Designing a minibinder for a Sphingomonas DUF5991 protein

The target is a DUF5991 domain-containing protein from Sphingomonas, and the sequence used may be one domain of it. Its site is a patch of strands and loops that mixes hydrophobic, polar and charged side chains.

Target sequence: MRGLAIAALAIMGAAAPLAAQPGWTGTYVFDADLGRDALGKGISIGVEHRLVLGGRGGCRLTAQGYQSNEDIRCTAVPTRGGMRITFKSYADGSIKNQYGVTRYQPGATLFTLTRGPRGVVTSWGAYEPDGIKGKTGTYFRKG

Starting binder, 64 residues: NIDLDKLKPVGDQNATLSFDEKKNVFIATVDGKKVEASPMREAGVLYLLDKDKKLVAEFKILKQ

Computed backbone of the complex, before any changes:
Amino acid sequence: MRGLAIAALAIMGAAAPLAAQPGWTGTYVFDADLGRDALGKGISIGVEHRLVLGGRGGCRLTAQGYQSNEDIRCTAVPTRGGMRITFKSYADGSIKNQYGVTRYQPGATLFTLTRGPRGVVTSWGAYEPDGIKGKTGTYFRKG
Amino acid sequence: NIDLDKLKPVGDQNATLSFDEKKNVFIATVDGKKVEASPMREAGVLYLLDKDKKLVAEFKILKQ
């Protein structure tokens, strides 16, 4: 009946890394400017990328705006210089997005965050928003 | 703004996207068939949906 106590010890070991993120908790926002709409008719368009990092490695990444609606559950994994943001699922627990497409496997690195002299530095991985100029730069701001 | 020259079809589909300025709509051409399409974005990709919201094409948005 209580061999689960040994399994619980293994589970406790697996849970320890989730508690190691107190310096990074909070909400981070990147407003991507996509220019004018597809028709060029005068309305400036953008997408807000919002990353919420909770304690215990909790992680939610949303993209909302012009023709855009993503809601990703992620895991924030500590690294020597910051955090690695990995894909877990979409909000409904599926690995398929709302269009039935599997874009990411669980554990795929979406991007990494490190601290730089001008703030948070993002190195994009499998998640590459429109409106970025290169793989690495200052995109997210803590807000 | 969608830069049509920066779209690469995903998979084996023979798909292109054009804009009909007279009708003010996007046109997806998939394996020779034309349908009016609604573009939807996710990071780095463009999805084209038909009038019934069914996915008819997917493009990778190439960086430049």

Structures and outcomes alike are computed, not measured: each effect comes from comparing predicted interfaces. Every step makes substitutions in the binder and sets the variant against the baseline, the best design up to that point.

Weaker or stronger: the binder with Met40→Glu/Glu58→Lys? Much weaker, by prediction. The starting binder's Met40, on a strand, rests against the target's Gln67 and Tyr99, while its Glu58 only grazes target Val101. The variant finds no reliable placement. A carboxylate may be a poor partner for the tyrosine ring, though the charge reversal at 58 could also matter.

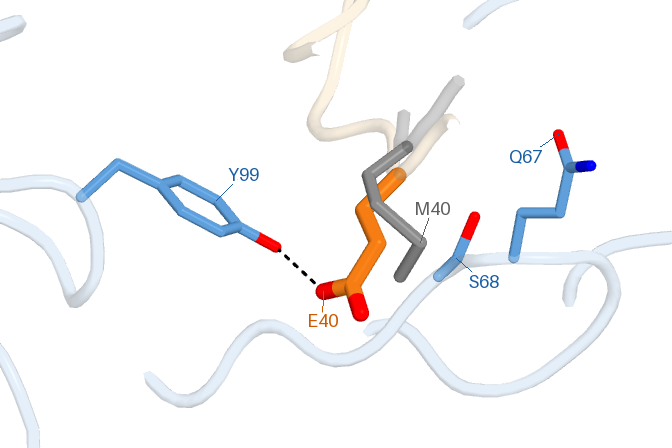
Met40→Glu near target Gln67, Ser68 and Tyr99, with the old side chain gray, the new one orange and target residues blue. Only one of the repeated predictions is pictured each time, with dashes for its possible hydrogen bonds; the text follows the consensus of the predictions, so the two can differ.

Assuming the Arg41→Pro/Ala43→Leu/Val45→Glu variant were built, would it beat the baseline at binding the target? Probably not; it is predicted to fall far short, with no dependable docking. Binder Arg41 forms a salt bridge with target Asp130 and pairs backbone to backbone with Gln67. Proline has neither a charge nor a backbone NH. Leucine may also crowd the loop where binder Ala43 meets target Tyr127, and glutamate replaces a valine lying against target Arg103.

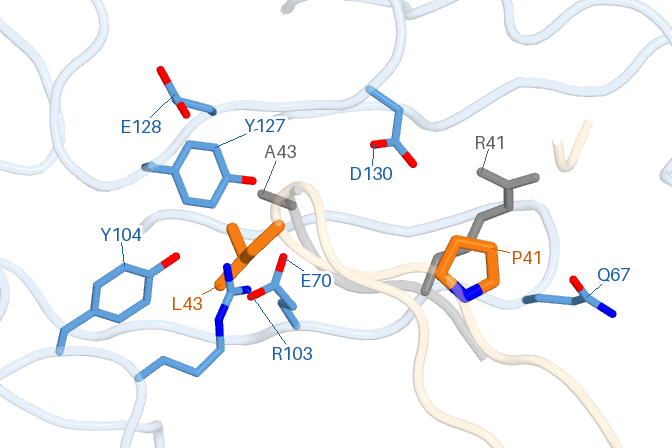
Ala43→Leu and Arg41→Pro overlaid on the baseline pose, near target Gln67, Glu70, Arg103, Tyr127 and Asp130.

True or false: Ile2→Val/Tyr47→His/Glu58→Asp would boost the binder's affinity for the target. False; predicted affinity drops sharply, and the pose becomes uncertain. Binder Tyr47 hydrogen-bonds to target Asn97 and lies against Tyr99 and Val101, a span that histidine may be too short to cover. The other substitutions also shorten side chains, including Ile2, which touches target Ala38.

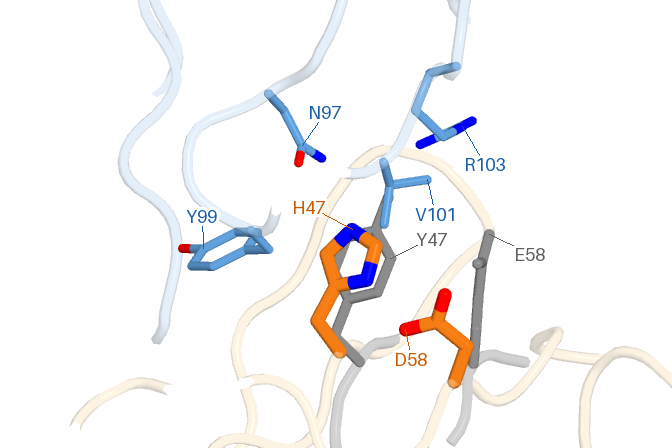
Tyr47→His and Glu58→Asp near target Asn97, Tyr99, Val101 and Arg103.

Is the binder with Glu42→Val/Ile61→Glu weaker or stronger? Far weaker in the model, which cannot place it with confidence. Although binder Glu42 sits near the like-charged target Glu70, it hydrogen-bonds to Asn97 and forms a salt bridge with Arg103. Valine can do neither. Glutamate at 61 also puts negative charge where isoleucine brushes target Asp130, so both changes are plausible causes.

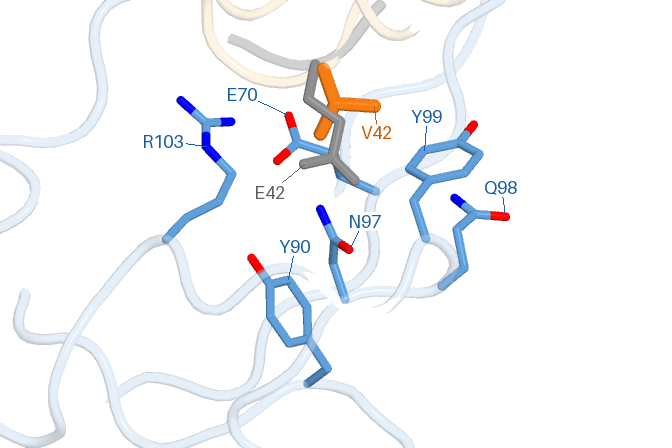
Glu42→Val overlaid on the baseline pose, near target Glu70, Asn97, Tyr99 and Arg103.

If Asn24→Trp/Met40→Ser/Ala43→Asp were built, would it outbind the baseline? Probably not; it is expected to trail badly, and no convincing pose emerges. Serine offers little of methionine's surface to target Tyr99. Aspartate brings a negative charge to binder position 43, whose backbone bonds to target Glu70. Binder Asn24 has only marginal contact with the target, so the tryptophan's part is unclear.

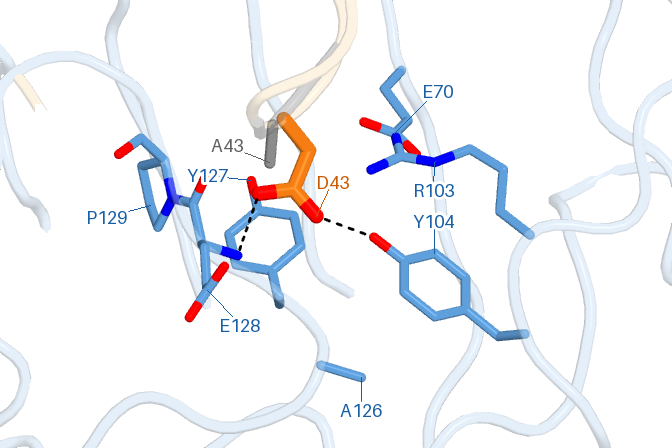
Ala43→Asp near target Glu70, Arg103, Tyr127 and Glu128.

True or false: Phe26→Tyr/Met40→Arg/Val45→Arg would raise affinity. True, predicted affinity goes up. Binder Arg40 keeps the contact with target Tyr99 but gives up Gln67, against which binder Pro39 and Arg41 now settle. Arg45, on the next strand, lies against target Arg103 despite their like charges, as flat guanidinium groups sometimes do. Binder Glu58 closes on target Val101, while Tyr26 makes no lasting contact. The added positive charge may suit a site containing several acidic residues. All three substitutions enter the baseline.

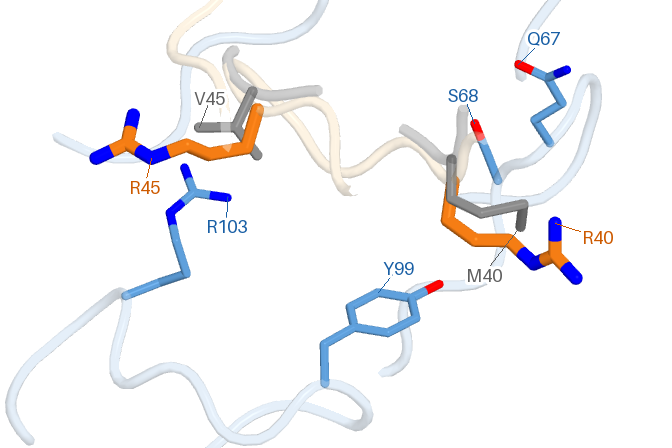
Met40→Arg and Val45→Arg near target Gln67, Tyr99 and Arg103.

Weaker or stronger: the binder with Arg41→Met/Glu42→Gln/Lys63→Leu? Much weaker, according to the prediction. Binder Met41 retains the backbone pairing with target Gln67 and the contact with Leu34, and Gln42 still bonds to Asn97. However, the salt bridges to target Asp130 and Arg103 both disappear. Leu63 touches target Ile132 just as lysine does, so the lost charge pairs are the likelier explanation.

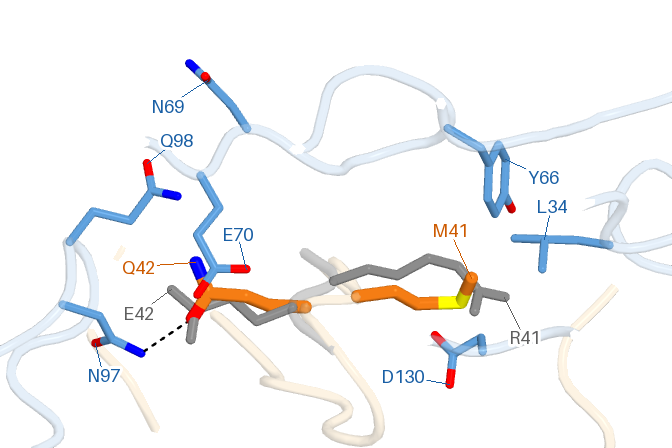
Glu42→Gln and Arg41→Met near target Leu34, Glu70, Asn97 and Asp130.

Would an Asn1→Glu/Glu21→Gln/Leu49→Phe variant bind better than the baseline? Probably not; it is predicted to fall well behind, without a trustworthy pose. Binder Asn1 touches target Ile45, a hydrophobic neighbour that may disfavor a charge. Phenylalanine may be too bulky where binder Leu49 meets target Tyr99. Binder Glu21 has no stable contact to lose.

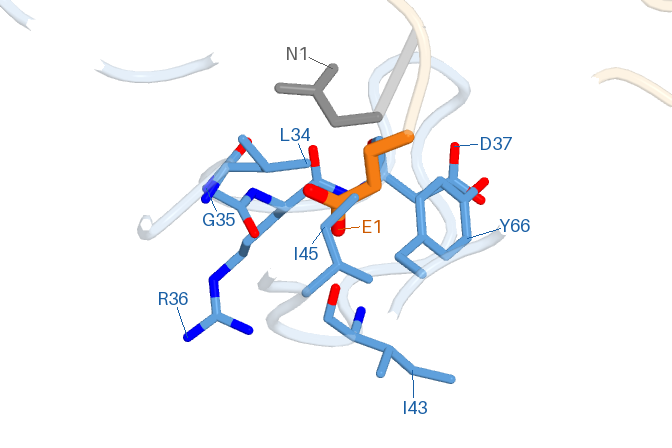
Asn1→Glu overlaid on the baseline pose, near target Leu34, Arg36, Asp37 and Ile45.

True or false: Arg41→Lys/Lys63→Arg would improve affinity. False; predicted affinity stays about level. Binder Lys41 preserves the backbone pairing and the salt bridge to target Asp130, but loses arginine's packing against Leu34, Tyr66 and Gln67. Arg63 adds a salt bridge to target Glu128. The loss and gain may cancel, and the baseline is unchanged.

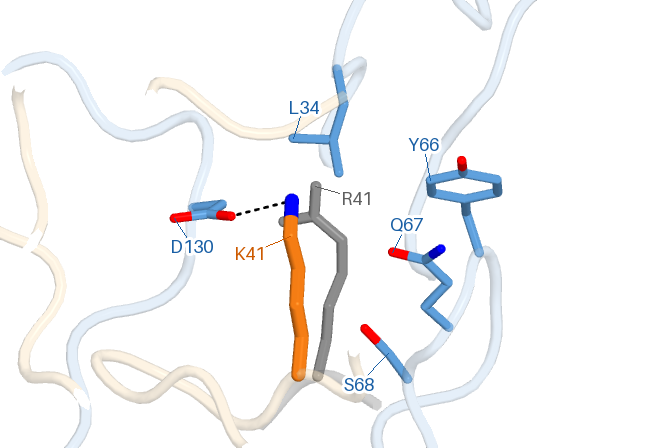
Arg41→Lys near target Leu34, Tyr66, Gln67 and Asp130.

Does Arg40→Met/Arg45→Val make the binder weaker or stronger? Weaker, in the prediction. This step restores two starting residues while keeping Tyr26. Binder Met40 regains target Gln67 and Val45 still touches Arg103, but binder Glu58 loses Val101. The contacts alone hardly explain the decline. The comparison does show that the arginines help as a pair, without separating them, and both stay.

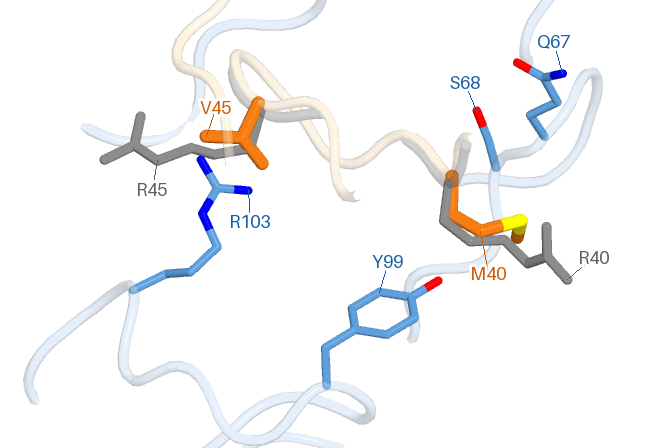
Arg40→Met and Arg45→Val near target Gln67, Tyr99 and Arg103.

Assuming Arg41→Lys/Ala43→Glu/Leu49→Met were built, would it beat the baseline? Probably not; the model puts it far behind and cannot settle on a pose. Lys41 was tolerated alongside Arg63, which shifts suspicion toward the other substitutions. Binder Ala43 fits against target Tyr127 and Glu128, with Glu70 close by, so a larger acidic residue could be both crowded and repelled. Met49 may also alter the packing on target Tyr99.

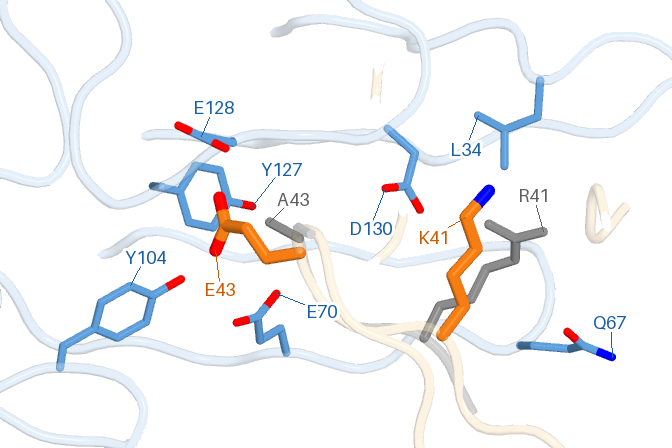
Arg41→Lys and Ala43→Glu overlaid on the baseline pose, near target Glu70, Tyr127, Glu128 and Asp130.

True or false: Asn1→Ala/Arg40→Trp would boost affinity. True, computed affinity rises. Binder Ala1 keeps the contact with target Ile45, adds Leu34 and makes a backbone hydrogen bond with Arg36. Trp40 spreads its broad ring over both target Gln67 and Tyr99. Nearby, binder Ser38 and the Pro39 backbone gain hydrogen bonds to Gln67, and the Arg41 backbone bonds to Ser68, while some packing on Gln67 is lost. The strand appears better seated, though neither substitution can claim the gain alone. Both join the baseline.

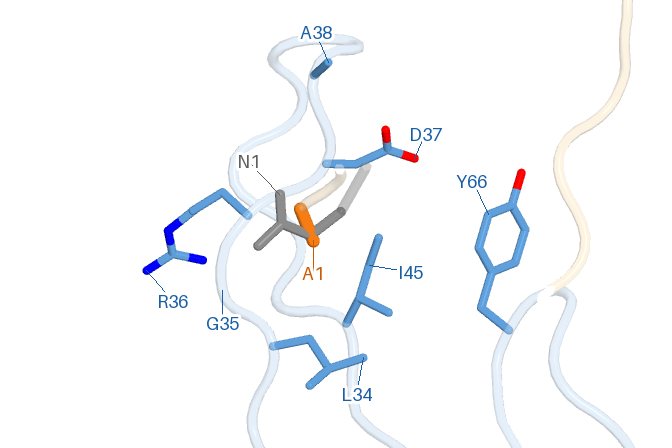
Asn1→Ala near target Leu34, Arg36 and Ile45.

Weaker or stronger: the binder with Trp40→Tyr/Arg45→Asp/Lys63→Val? Far weaker, by prediction. Binder Tyr40 touches the same partners as tryptophan, and Asp45 even forms a salt bridge with target Arg103. But Lys63, which in this baseline bonds to the backbone of target Glu128 and Pro129 and pairs with Asp130, gives way to a valine with no persistent contact. The bonds from binder Ser38 and Pro39 to Gln67 also go. One new charge pair apparently cannot offset these losses.

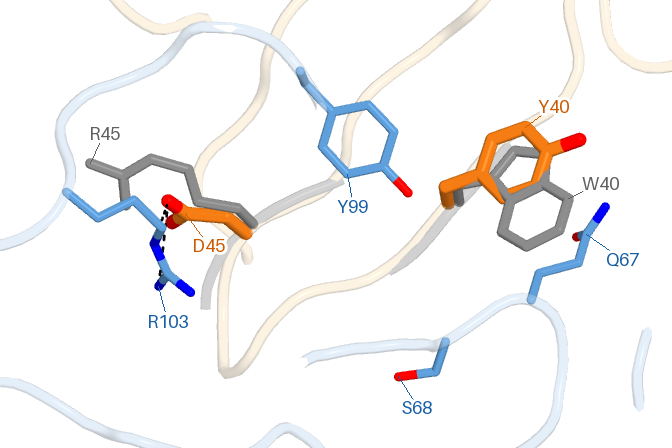
Trp40→Tyr and Arg45→Asp near target Gln67, Tyr99 and Arg103.

Would the Arg41→His/Arg45→Gln/Lys63→Arg variant outdo the baseline at binding? Probably not; it is predicted to fall short. Binder His41 keeps the backbone pairing with target Gln67 but no longer reaches Leu34 or Asp130. Arg63 holds the backbone of target Glu128 and Pro129, yet also lacks a salt bridge to Asp130. Gln45 still touches Arg103. Leaving Asp130 without either charged partner is a likely cost.

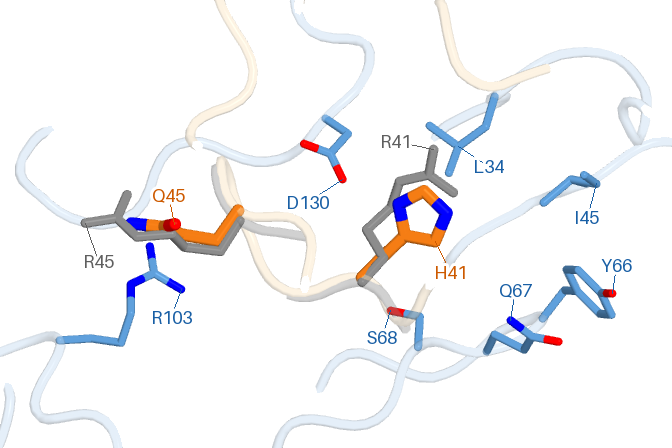
Arg41→His and Arg45→Gln near target Leu34, Gln67, Arg103 and Asp130.

True or false: Trp40→Ser/Glu58→Trp would strengthen binding. False; predicted affinity falls steeply. Binder Ser40 hydrogen-bonds to target Tyr99 but loses Gln67, and the neighbouring binder residues drop their hydrogen bonds to Gln67 and Ser68. Trp58 touches only target Val101, as glutamate does. This suggests that bulk at 40 supports the strand, although Trp58 may share the blame.

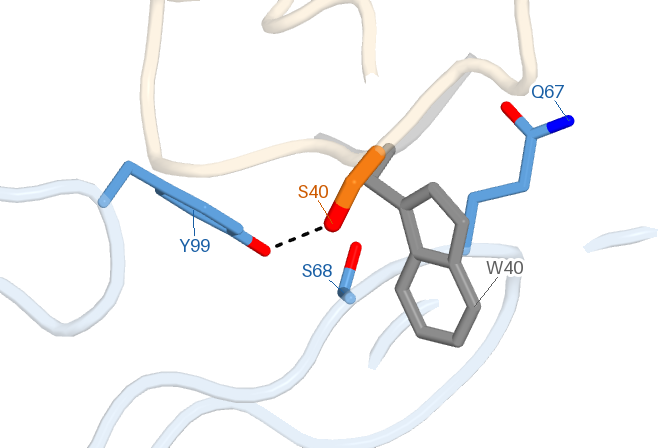
Trp40→Ser near target Gln67, Ser68 and Tyr99.

Is the binder with Pro39→Ile/Glu42→Asp weaker or stronger? Weaker, as modelled. Binder Ile39 keeps the backbone bond to target Gln67. The shorter Asp42 bonds to target Ser68, Asn69 and Tyr99 instead of Asn97 and Arg103, and remains near the like-charged Glu70. Binder Ala43 also loses its bond to Glu70. Position 42 seems to need glutamate's reach as well as its charge.

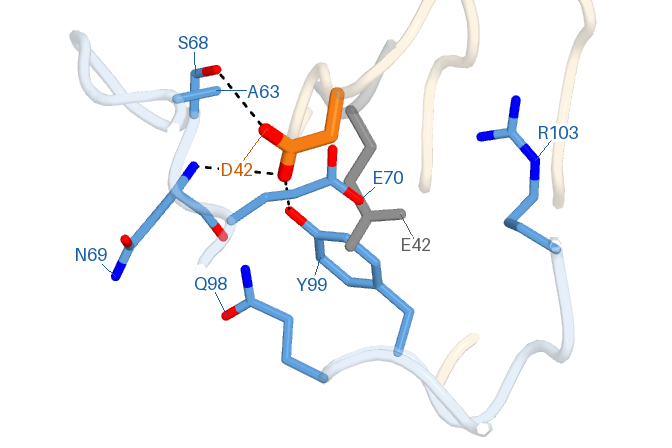
Glu42→Asp near target Ser68, Asn69, Glu70, Tyr99 and Arg103.

Assuming Arg45→Trp/Lys63→Phe were built, would it beat the baseline? Probably not; it is expected to lag far behind. Binder Phe63 moves onto target Ile132, Lys133 and Gly134, abandoning lysine's polar bonds to the Glu128–Asp130 loop. Trp45 stays against target Arg103, but binder Glu42 and Ala43 both lose their bonds to that arginine. The new contacts apparently do not make up for the disrupted polar network.

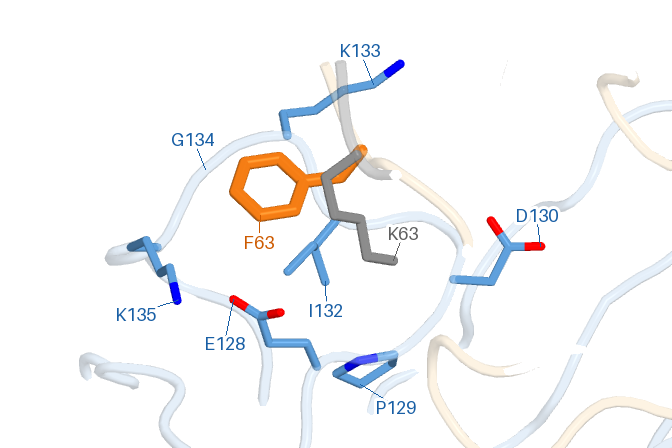
Lys63→Phe near target Glu128, Pro129, Asp130, Ile132 and Lys133.

The best design overall carries Asn1→Ala/Phe26→Tyr/Met40→Trp/Val45→Arg. It is predicted to bind far better than the starting binder, with a confidently modelled interface.

Final binder: AIDLDKLKPVGDQNATLSFDEKKNVYIATVDGKKVEASPWREAGRLYLLDKDKKLVAEFKILKQ

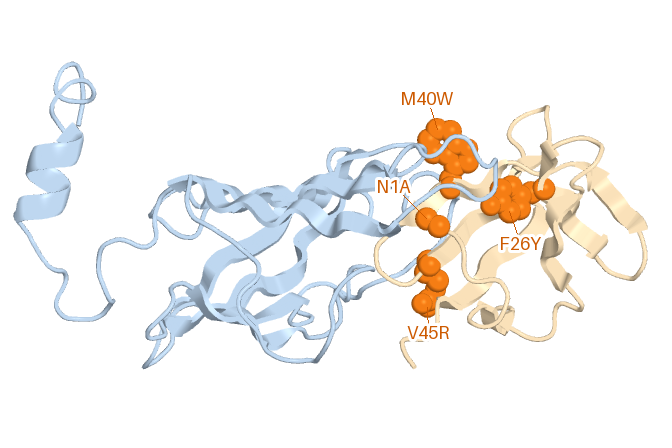
The final complex, with the target pale blue, the binder pale orange and the side chains that differ from the start as orange spheres.

The predictions favor a binder whose residues 38 to 44 carry the interface, laying a strand against target Gln67 and Ser68 and a loop against Glu70, Arg103 and Glu128. They favor a large side chain at 40 over target Tyr99, with tryptophan in the best design, a long positive one at 41 for Asp130, glutamate at 42 for Asn97 and Arg103, and a small alanine at 43. Around this core, they favor Arg45 against target Arg103, Tyr47 and Leu49 against Tyr99, a positive residue at 63 for the Glu128–Asp130 loop, and Ala1 beside Leu34 and Ile45.

Because substitutions came in groups, these preferences are inferences. The predictions argue against serine or glutamate at 40, uncharged residues at 41 and 42, shortening Glu42, bulky or acidic residues at 43, acidic ones at 45 and hydrophobic ones at 63.